The target was a MarR-family DNA-binding transcriptional regulator from Pseudomonadota. Its modelled binding site comprised one face of a helix, a neighbouring loop and the end of a second helix. The binder was a 63-residue, three-helix minibinder.

Target sequence: MKSEQTTLIFRGVMALGRRLRAERPQGAPSLPAISILGTLRRLGPMPARRLATEERLQPQSLTRLIGDLESKGWIVRTRSEVDRREISIELTALGKAVFAEDMRARRIWLEHAIATTLTDAEQAALIDASEAMLKLSRL

Starting binder sequence: MKRKKLTPKQQEILTLLYPKGVERLAKEGGATPAKIAFAKRVAYALAESNDEEAVKEALKALS

Co-folded model of the target and the binder:
Amino acid sequence: MKSEQTTLIFRGVMALGRRLRAERPQGAPSLPAISILGTLRRLGPMPARRLATEERLQPQSLTRLIGDLESKGWIVRTRSEVDRREISIELTALGKAVFAEDMRARRIWLEHAIATTLTDAEQAALIDASEAMLKLSRL
Amino acid sequence: MKRKKLTPKQQEILTLLYPKGVERLAKEGGATPAKIAFAKRVAYALAESNDEEAVKEALKALS
């Protein structure tokens, strides 16, 4: 793959990501809070130490965020089934609904943008490329 | 954002969820109009979902 093609891929991903972030609903949770909810939605319950690693957050920042999310009822702390001394962080039904509502506005914008801006061929290519991007995101 | 009409059962659920969501924001201090609107949309989505277990859990979490 040529260097120019890698640069184009990087620019496209970053630019579209910035645009989707700008479509956040007003009154939505903070970006750090939404990121935690999204990680828990995608990966399931996990210990606080693993969540800090996944979010690339300092432990103090994660502790404050977790306390805030718990006070809102969006997550709960539970004992791990594997190690009963370890506390697992889990998304509540309310937390799932909060995350879904944050994503709804971006999804609506994206659906409209695709339908009005891209040809059928471009839409098919974008779908295929999206599968590749998800594969890369799991590394 | 215009939403589809709720059934009578879904409307009853929404009537239970709205006040609790707004009350929770008021306790935290700083319930802005934007945050209230977002919380109401979350309540609407839960009522629309027909997921009785999720609604039950959400009501408990907001209590």
């Amino acid at each position: 793959m040529k260097s120019e093609q890698t640069t184009l891929i990087f620019r496209g991903v970053m630019a579209l990501g910035r645009r989707l972030r700008a479509e956040r609903p007003q009154g939505a949770p903070s970006l750090p809070a939404i990121s935690i909810l999204g990680t828990l939605r995608r990966l399931g319950p996990m210990p606080a130490r693993r969540l800090a690693t996944e979010e690339r957050l300092q432990p103090q920042s994660l502790t404050r965020l977790i306390g805030d999310l718990e006070s809102k009822g969006w997550i709960v702390r539970t004992r791990s089934e594997v190690d009963r001394r370890e506390i697992s962080i889990e998304l509540t039904a309310l937390g799932k609904a909060v995350f879904a509502e944050d994503m709804r506005a971006r999804r609506i914008w994206l659906e409209h943008a695709i339908a009005t801006t891209l040809t059928d061929a471009e839409q098919a290519a974008l779908i295929d490329a999206s599968e590749a991007m998800l594969k890369l995101s799991r590394l | 954002m215009k939403r589809k009409k709720l059934t009578p059962k879904q409307q009853e659920i929404l009537t239970l969820l709205y006040p609790k969501g707004v009350e929770r924001l008021a306790k935290e201090g700083g319930a802005t109009p934007a945050k209230i609107a977002f919380a109401k949309r979350v309540a609407y989505a839960l009522a629309e979902s027909n997921d009785e277990e999720a609604v039950k859990e959400a009501l408990k979490a907001l209590s």

All structures were predicted, and every binding outcome was computed from their interfaces rather than measured.

In the starting model, binder helix 2 laid Phe38, Val42 and Leu46 along the target helix bearing Ala97, Val98 and Glu101, with Phe38 also meeting the target's Pro25–Pro29 loop. Binder helix 1 reached target Ser71 and Lys72, while helix 3 lay against target Gly73, Ala93 and Leu94. Each trial edited the best binder so far, termed the parent.

Trial 1 combined R3Q, E28D and V42T, and predicted affinity was lower. In the parent, the binder's loop residue Arg3 lay near target Arg104, Glu28 formed a salt bridge with target Lys72, and Val42 contacted target Ala97, Val98 and Glu101. A shorter acid or a hydroxyl in this packed patch may have been unfavourable, but the variant could not be placed reliably.

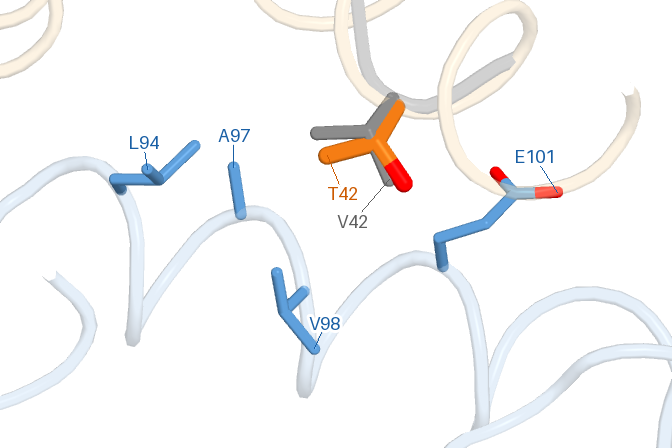
Binder edit V42T (old side chain gray, new orange) with target Leu94, Ala97, Val98 and Glu101 (blue). Dashes in these pictures mark polar contacts in a single prediction; a bond that most other predictions lack is treated as absent in the text.

In trial 2, R41D, V42F and A58R gave much lower predicted affinity. Binder Arg41 had formed a salt bridge with target Glu101, which aspartate would be expected to repel. The other edits added bulk where binder Val42 met the target helix and Ala58 met target Leu94. No dependable complex emerged, and the individual effects were unresolved.

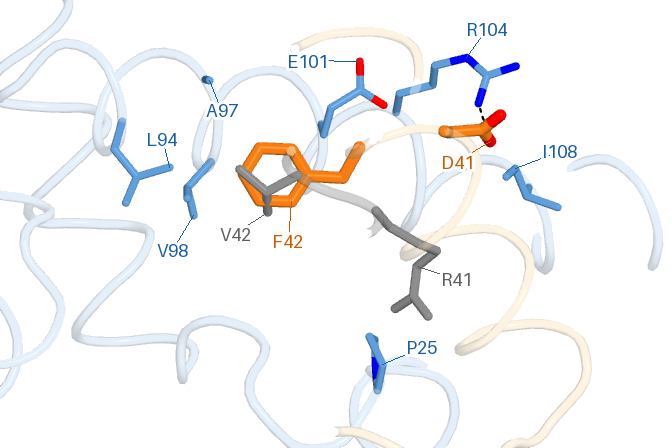
V42F and R41D with target residues including Ala97, Val98, Glu101 and Arg104.

R24A, in trial 3, lowered predicted affinity. Arg24 in binder helix 1 had hydrogen-bonded to the backbone of target Ser71, whereas alanine rested against target Lys72. Binder Lys27 took over the backbone bond and Leu25 gained contact with target Trp74, but binder Arg41 now lay near the like-charged target Arg104. The rearrangement apparently did not compensate for the lost arginine.

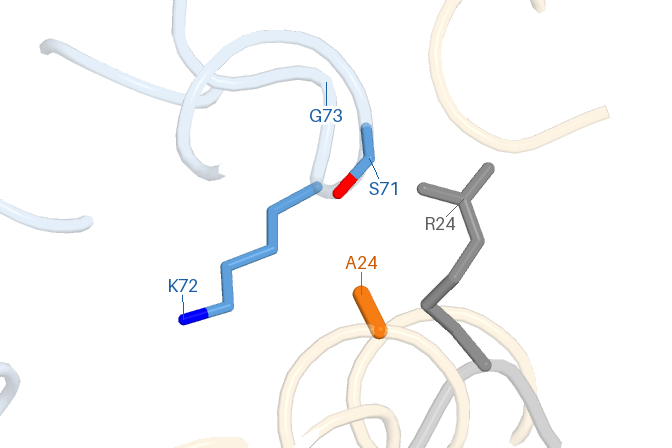
R24A with target Ser71, Lys72 and Gly73.

Trial 4 introduced L46Y, and predicted affinity fell sharply. Leu46 in binder helix 2 had sat against target Ala97. The larger, polar-tipped ring may not have fitted there, although the variant's placement was too uncertain to show this.

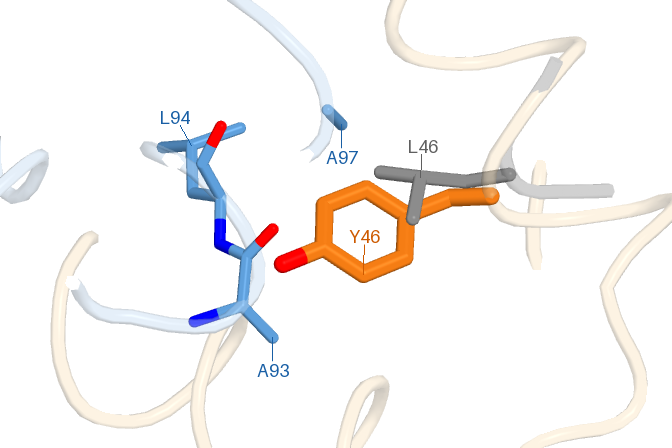
L46Y with target Ala93, Leu94 and Ala97.

With A61R in trial 5, predicted affinity was higher. Ala61 in binder helix 3 had touched only target Gly73, while arginine also reached Val76 on a target strand and Thr92 in a loop. The long side chain probably helped by covering surface beyond alanine's reach. This variant became the parent.

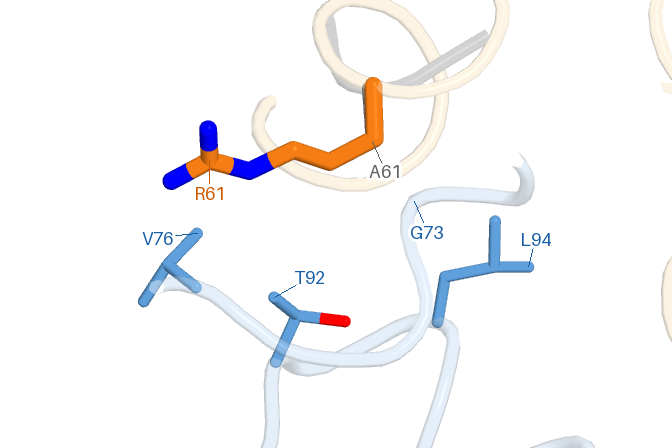
A61R with target Gly73, Val76, Thr92 and Leu94.

Trial 6 made R61Y at the same position and yielded lower predicted affinity. Tyrosine contacted the same target residues, Gly73, Val76 and Thr92, so the contacts did not explain the loss. Arginine, which was retained, may have followed this surface better than a rigid ring.

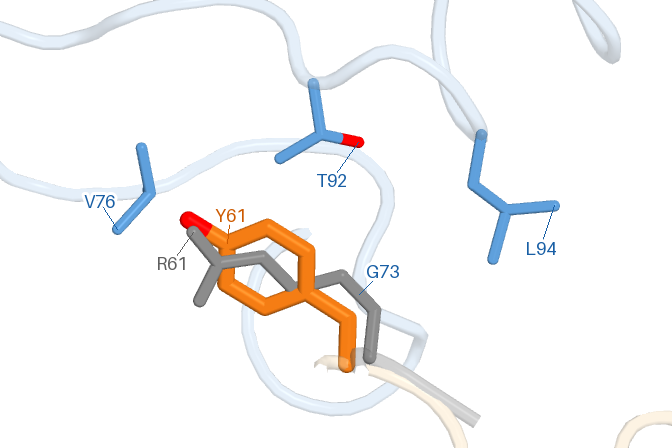
R61Y with target Gly73, Val76, Thr92 and Leu94.

After A34P in trial 7, predicted affinity was essentially unchanged. Both residues lay against target Gln26 from the start of binder helix 2, a location where helices generally tolerate proline. The parent stayed as it was.

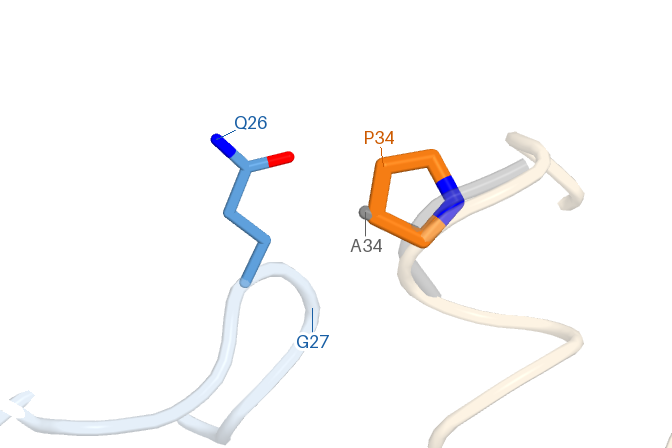
A34P with target Gln26 and Gly27.

Trial 8 combined I13V, A34P and A43M, raising predicted affinity. Position 13 in binder helix 1 had no persistent target contact before or after, Pro34 kept the contact with target Gln26, and Met43 in helix 2 newly grazed target Leu94. Because A34P alone had been neutral, the gain probably involved one or both of the other edits, perhaps through packing within the binder. All three were carried forward.

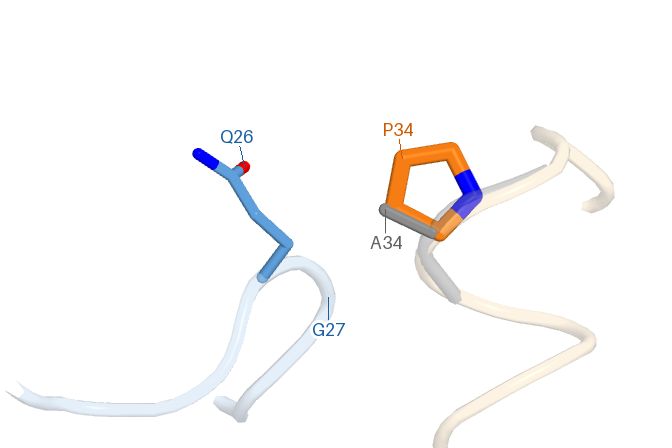
A34P in trial 8, with target Gln26 and Gly27.

R3H, R24E and L62Y together made predicted affinity much lower in trial 9. In the parent, binder Arg3 lay near target Arg104, Arg24 hydrogen-bonded to the backbone of target Ser71 and Lys72, and Leu62 contacted target Leu94. Glutamate could not donate those bonds and tyrosine may have crowded Leu94, but without a reliable bound model both explanations remained tentative.

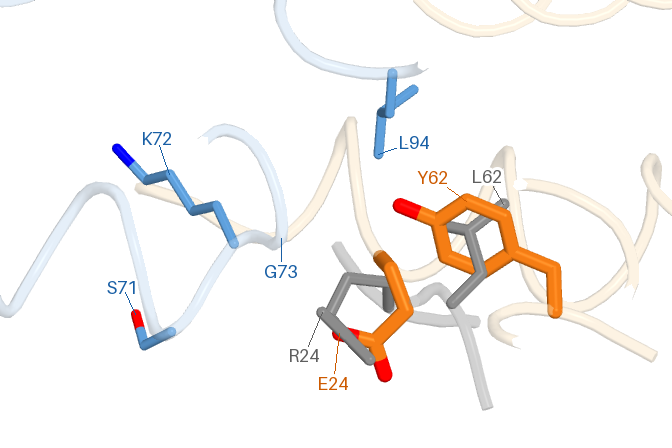
R24E and L62Y with target Ser71, Lys72, Gly73 and Leu94.

Trial 10, the charge reversal E57K, gave lower predicted affinity. Glu57 in binder helix 3 had contacted target Thr92 and Ala93 and hydrogen-bonded to the Ala93 backbone, whereas lysine only brushed Ala93. This suggested a preference for a hydrogen-bond acceptor at the start of the target helix, where backbone amides are typically exposed.

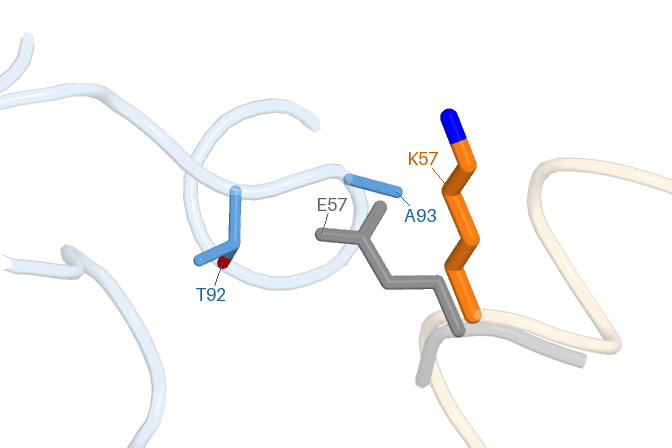
E57K with target Thr92 and Ala93.

When trial 11 introduced P34L, V42Y and A54M, predicted affinity dropped steeply. Binder Pro34 had contacted target Gln26, Val42 had sat against the target helix, and Ala54 in helix 3 had lightly touched target Ala93. The variant had no well-defined binding mode. Crowding by a ring at position 42 was plausible, as in trial 2, but neither trial isolated it.

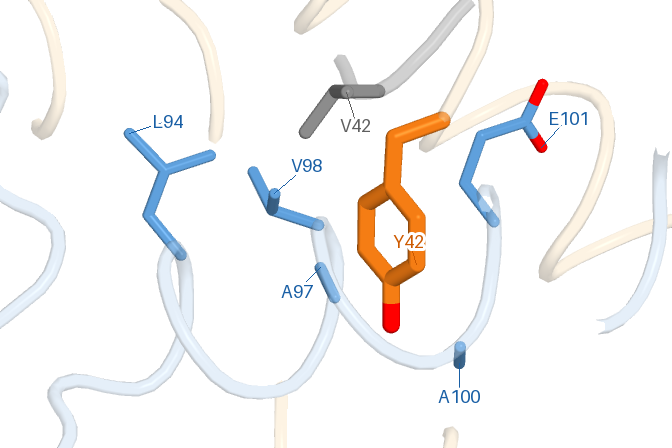
V42Y with target Leu94, Ala97, Val98, Ala100 and Glu101.

Trial 12 comprised P34K, F38Y and E57Y, and predicted affinity was far lower. Binder Phe38 had nestled between the target's Pro25–Pro29 loop and Val98, Glu101 and Asp102, where an added hydroxyl might be hard to accommodate. The proline beside target Gln26 and the acid bonded to target Ala93 were also lost, and the uncertain model could not distinguish these causes.

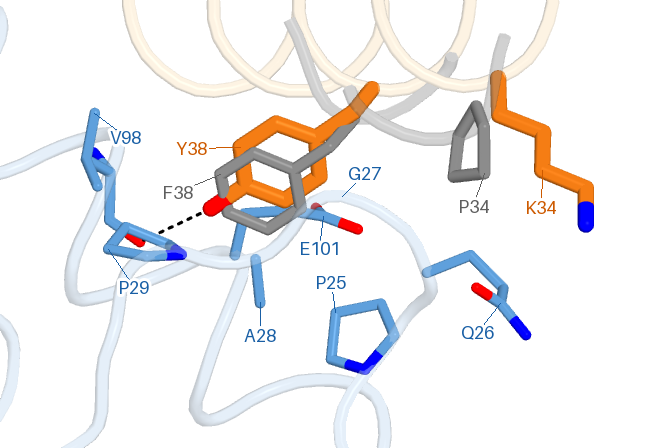
F38Y and P34K with target Pro25–Pro29, Val98 and Glu101.

The single edit V42I in trial 13 reduced predicted affinity. Isoleucine kept valine's contacts with target Ala97, Val98 and Glu101, leaving no lost interaction to explain the result. The space may have been too tight for even one more carbon.

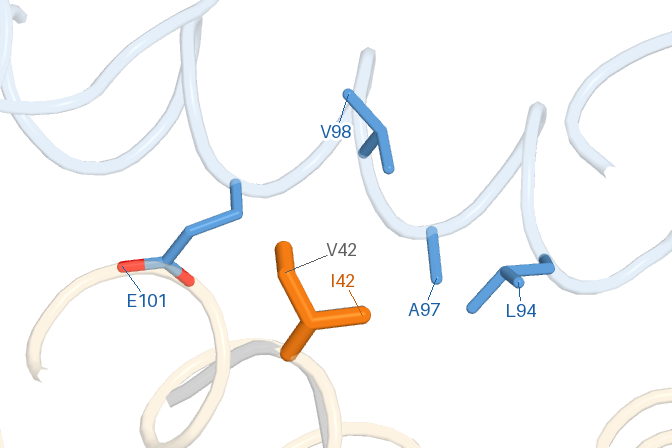
V42I with target Leu94, Ala97, Val98 and Glu101.

In trial 14, M43R and R61N led to much lower predicted affinity. In this parent, binder Met43 grazed target Leu94 and Arg61 lay against target Thr92. A charge near the leucine or a shorter reach from position 61 could have been responsible, but no trustworthy bound arrangement was obtained.

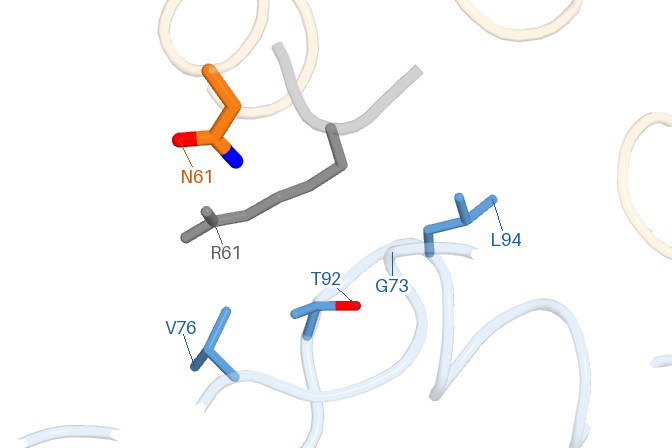
R61N, superposed on the parent's pose, with target Gly73, Val76, Thr92 and Leu94.

Trial 15 paired L14F with E57D, and predicted affinity rose. Neither residue at position 14 in binder helix 1 consistently contacted the target. Binder Asp57 lost the contact with target Thr92 but kept both the packing and the backbone hydrogen bond at Ala93. The shorter acid may have held that bond with less loss of flexibility, or Phe14 may have steadied the binder's fold. Both edits entered the parent, their contributions unseparated.

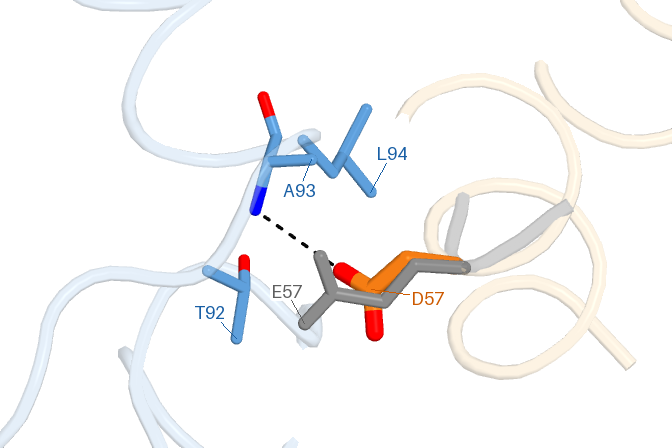
E57D with target Thr92, Ala93 and Leu94.

With R24K, F38D and L46E in trial 16, predicted affinity was far lower. Acids replaced binder Phe38, between the target loop and helix, and Leu46, against target Ala97, while lysine replaced the arginine bonded to the target's Ser71 and Lys72 backbone. Charge on largely nonpolar surface, close to target Glu101, was a likely penalty, although the complex could not be modelled with confidence.

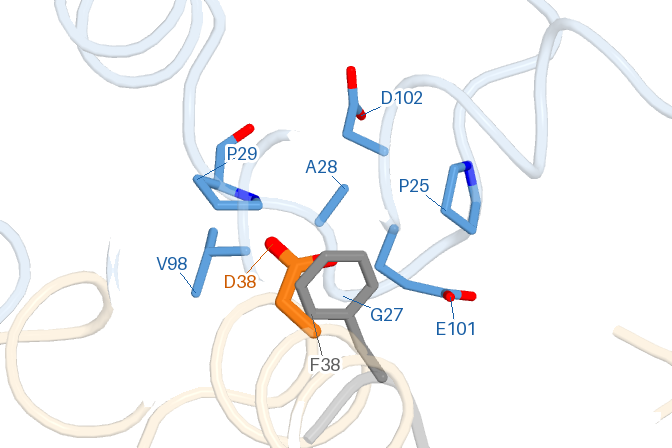
F38D, superposed on the parent's pose, with target residues including Pro25, Pro29, Val98 and Glu101.

K35V in trial 17 resulted in lower predicted affinity. Lys35 in binder helix 2 had lain against target Gly27, which valine scarcely reached. Its shorter length, and possibly its weaker helix propensity, could account for the decline.

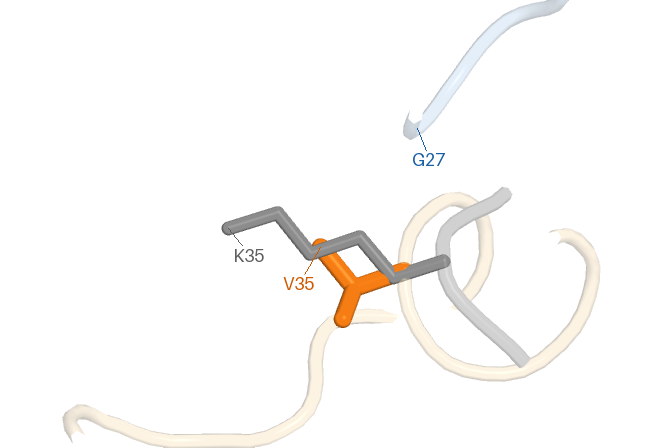
K35V with target Gly27.

The best design overall came from trial 15 and carried I13V, L14F, A34P, A43M, E57D and A61R. Its interface was modelled confidently, and its predicted affinity was much higher than that of the starting binder.

Final binder sequence: MKRKKLTPKQQEVFTLLYPKGVERLAKEGGATPPKIAFAKRVMYALAESNDEEAVKDALKRLS

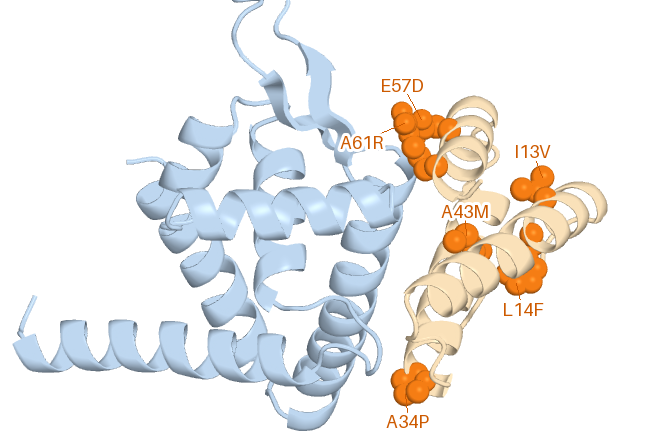
The final complex, with the target pale blue, the binder pale orange and side chains differing from the start as orange spheres.

For this target, the predictions favoured a closely fitted nonpolar centre: binder Phe38 between the target loop and helix, Val42 and Leu46 around target Ala97, and Leu62 against target Leu94. Around it, they favoured Arg24 and an acid at position 57 (aspartate in the best design) for bonding to the target backbone, and long, flexible side chains at Lys35 and Arg61. Binder Arg41 kept its salt bridge with target Glu101, although, like Phe38 and Leu62, it was never edited alone. Single edits argued against enlarging binder positions 42 and 46, shortening 24 and 35, reversing the charge at 57 or exchanging Arg61 for tyrosine. Combined edits argued, less directly, against placing polar or charged groups in the nonpolar centre.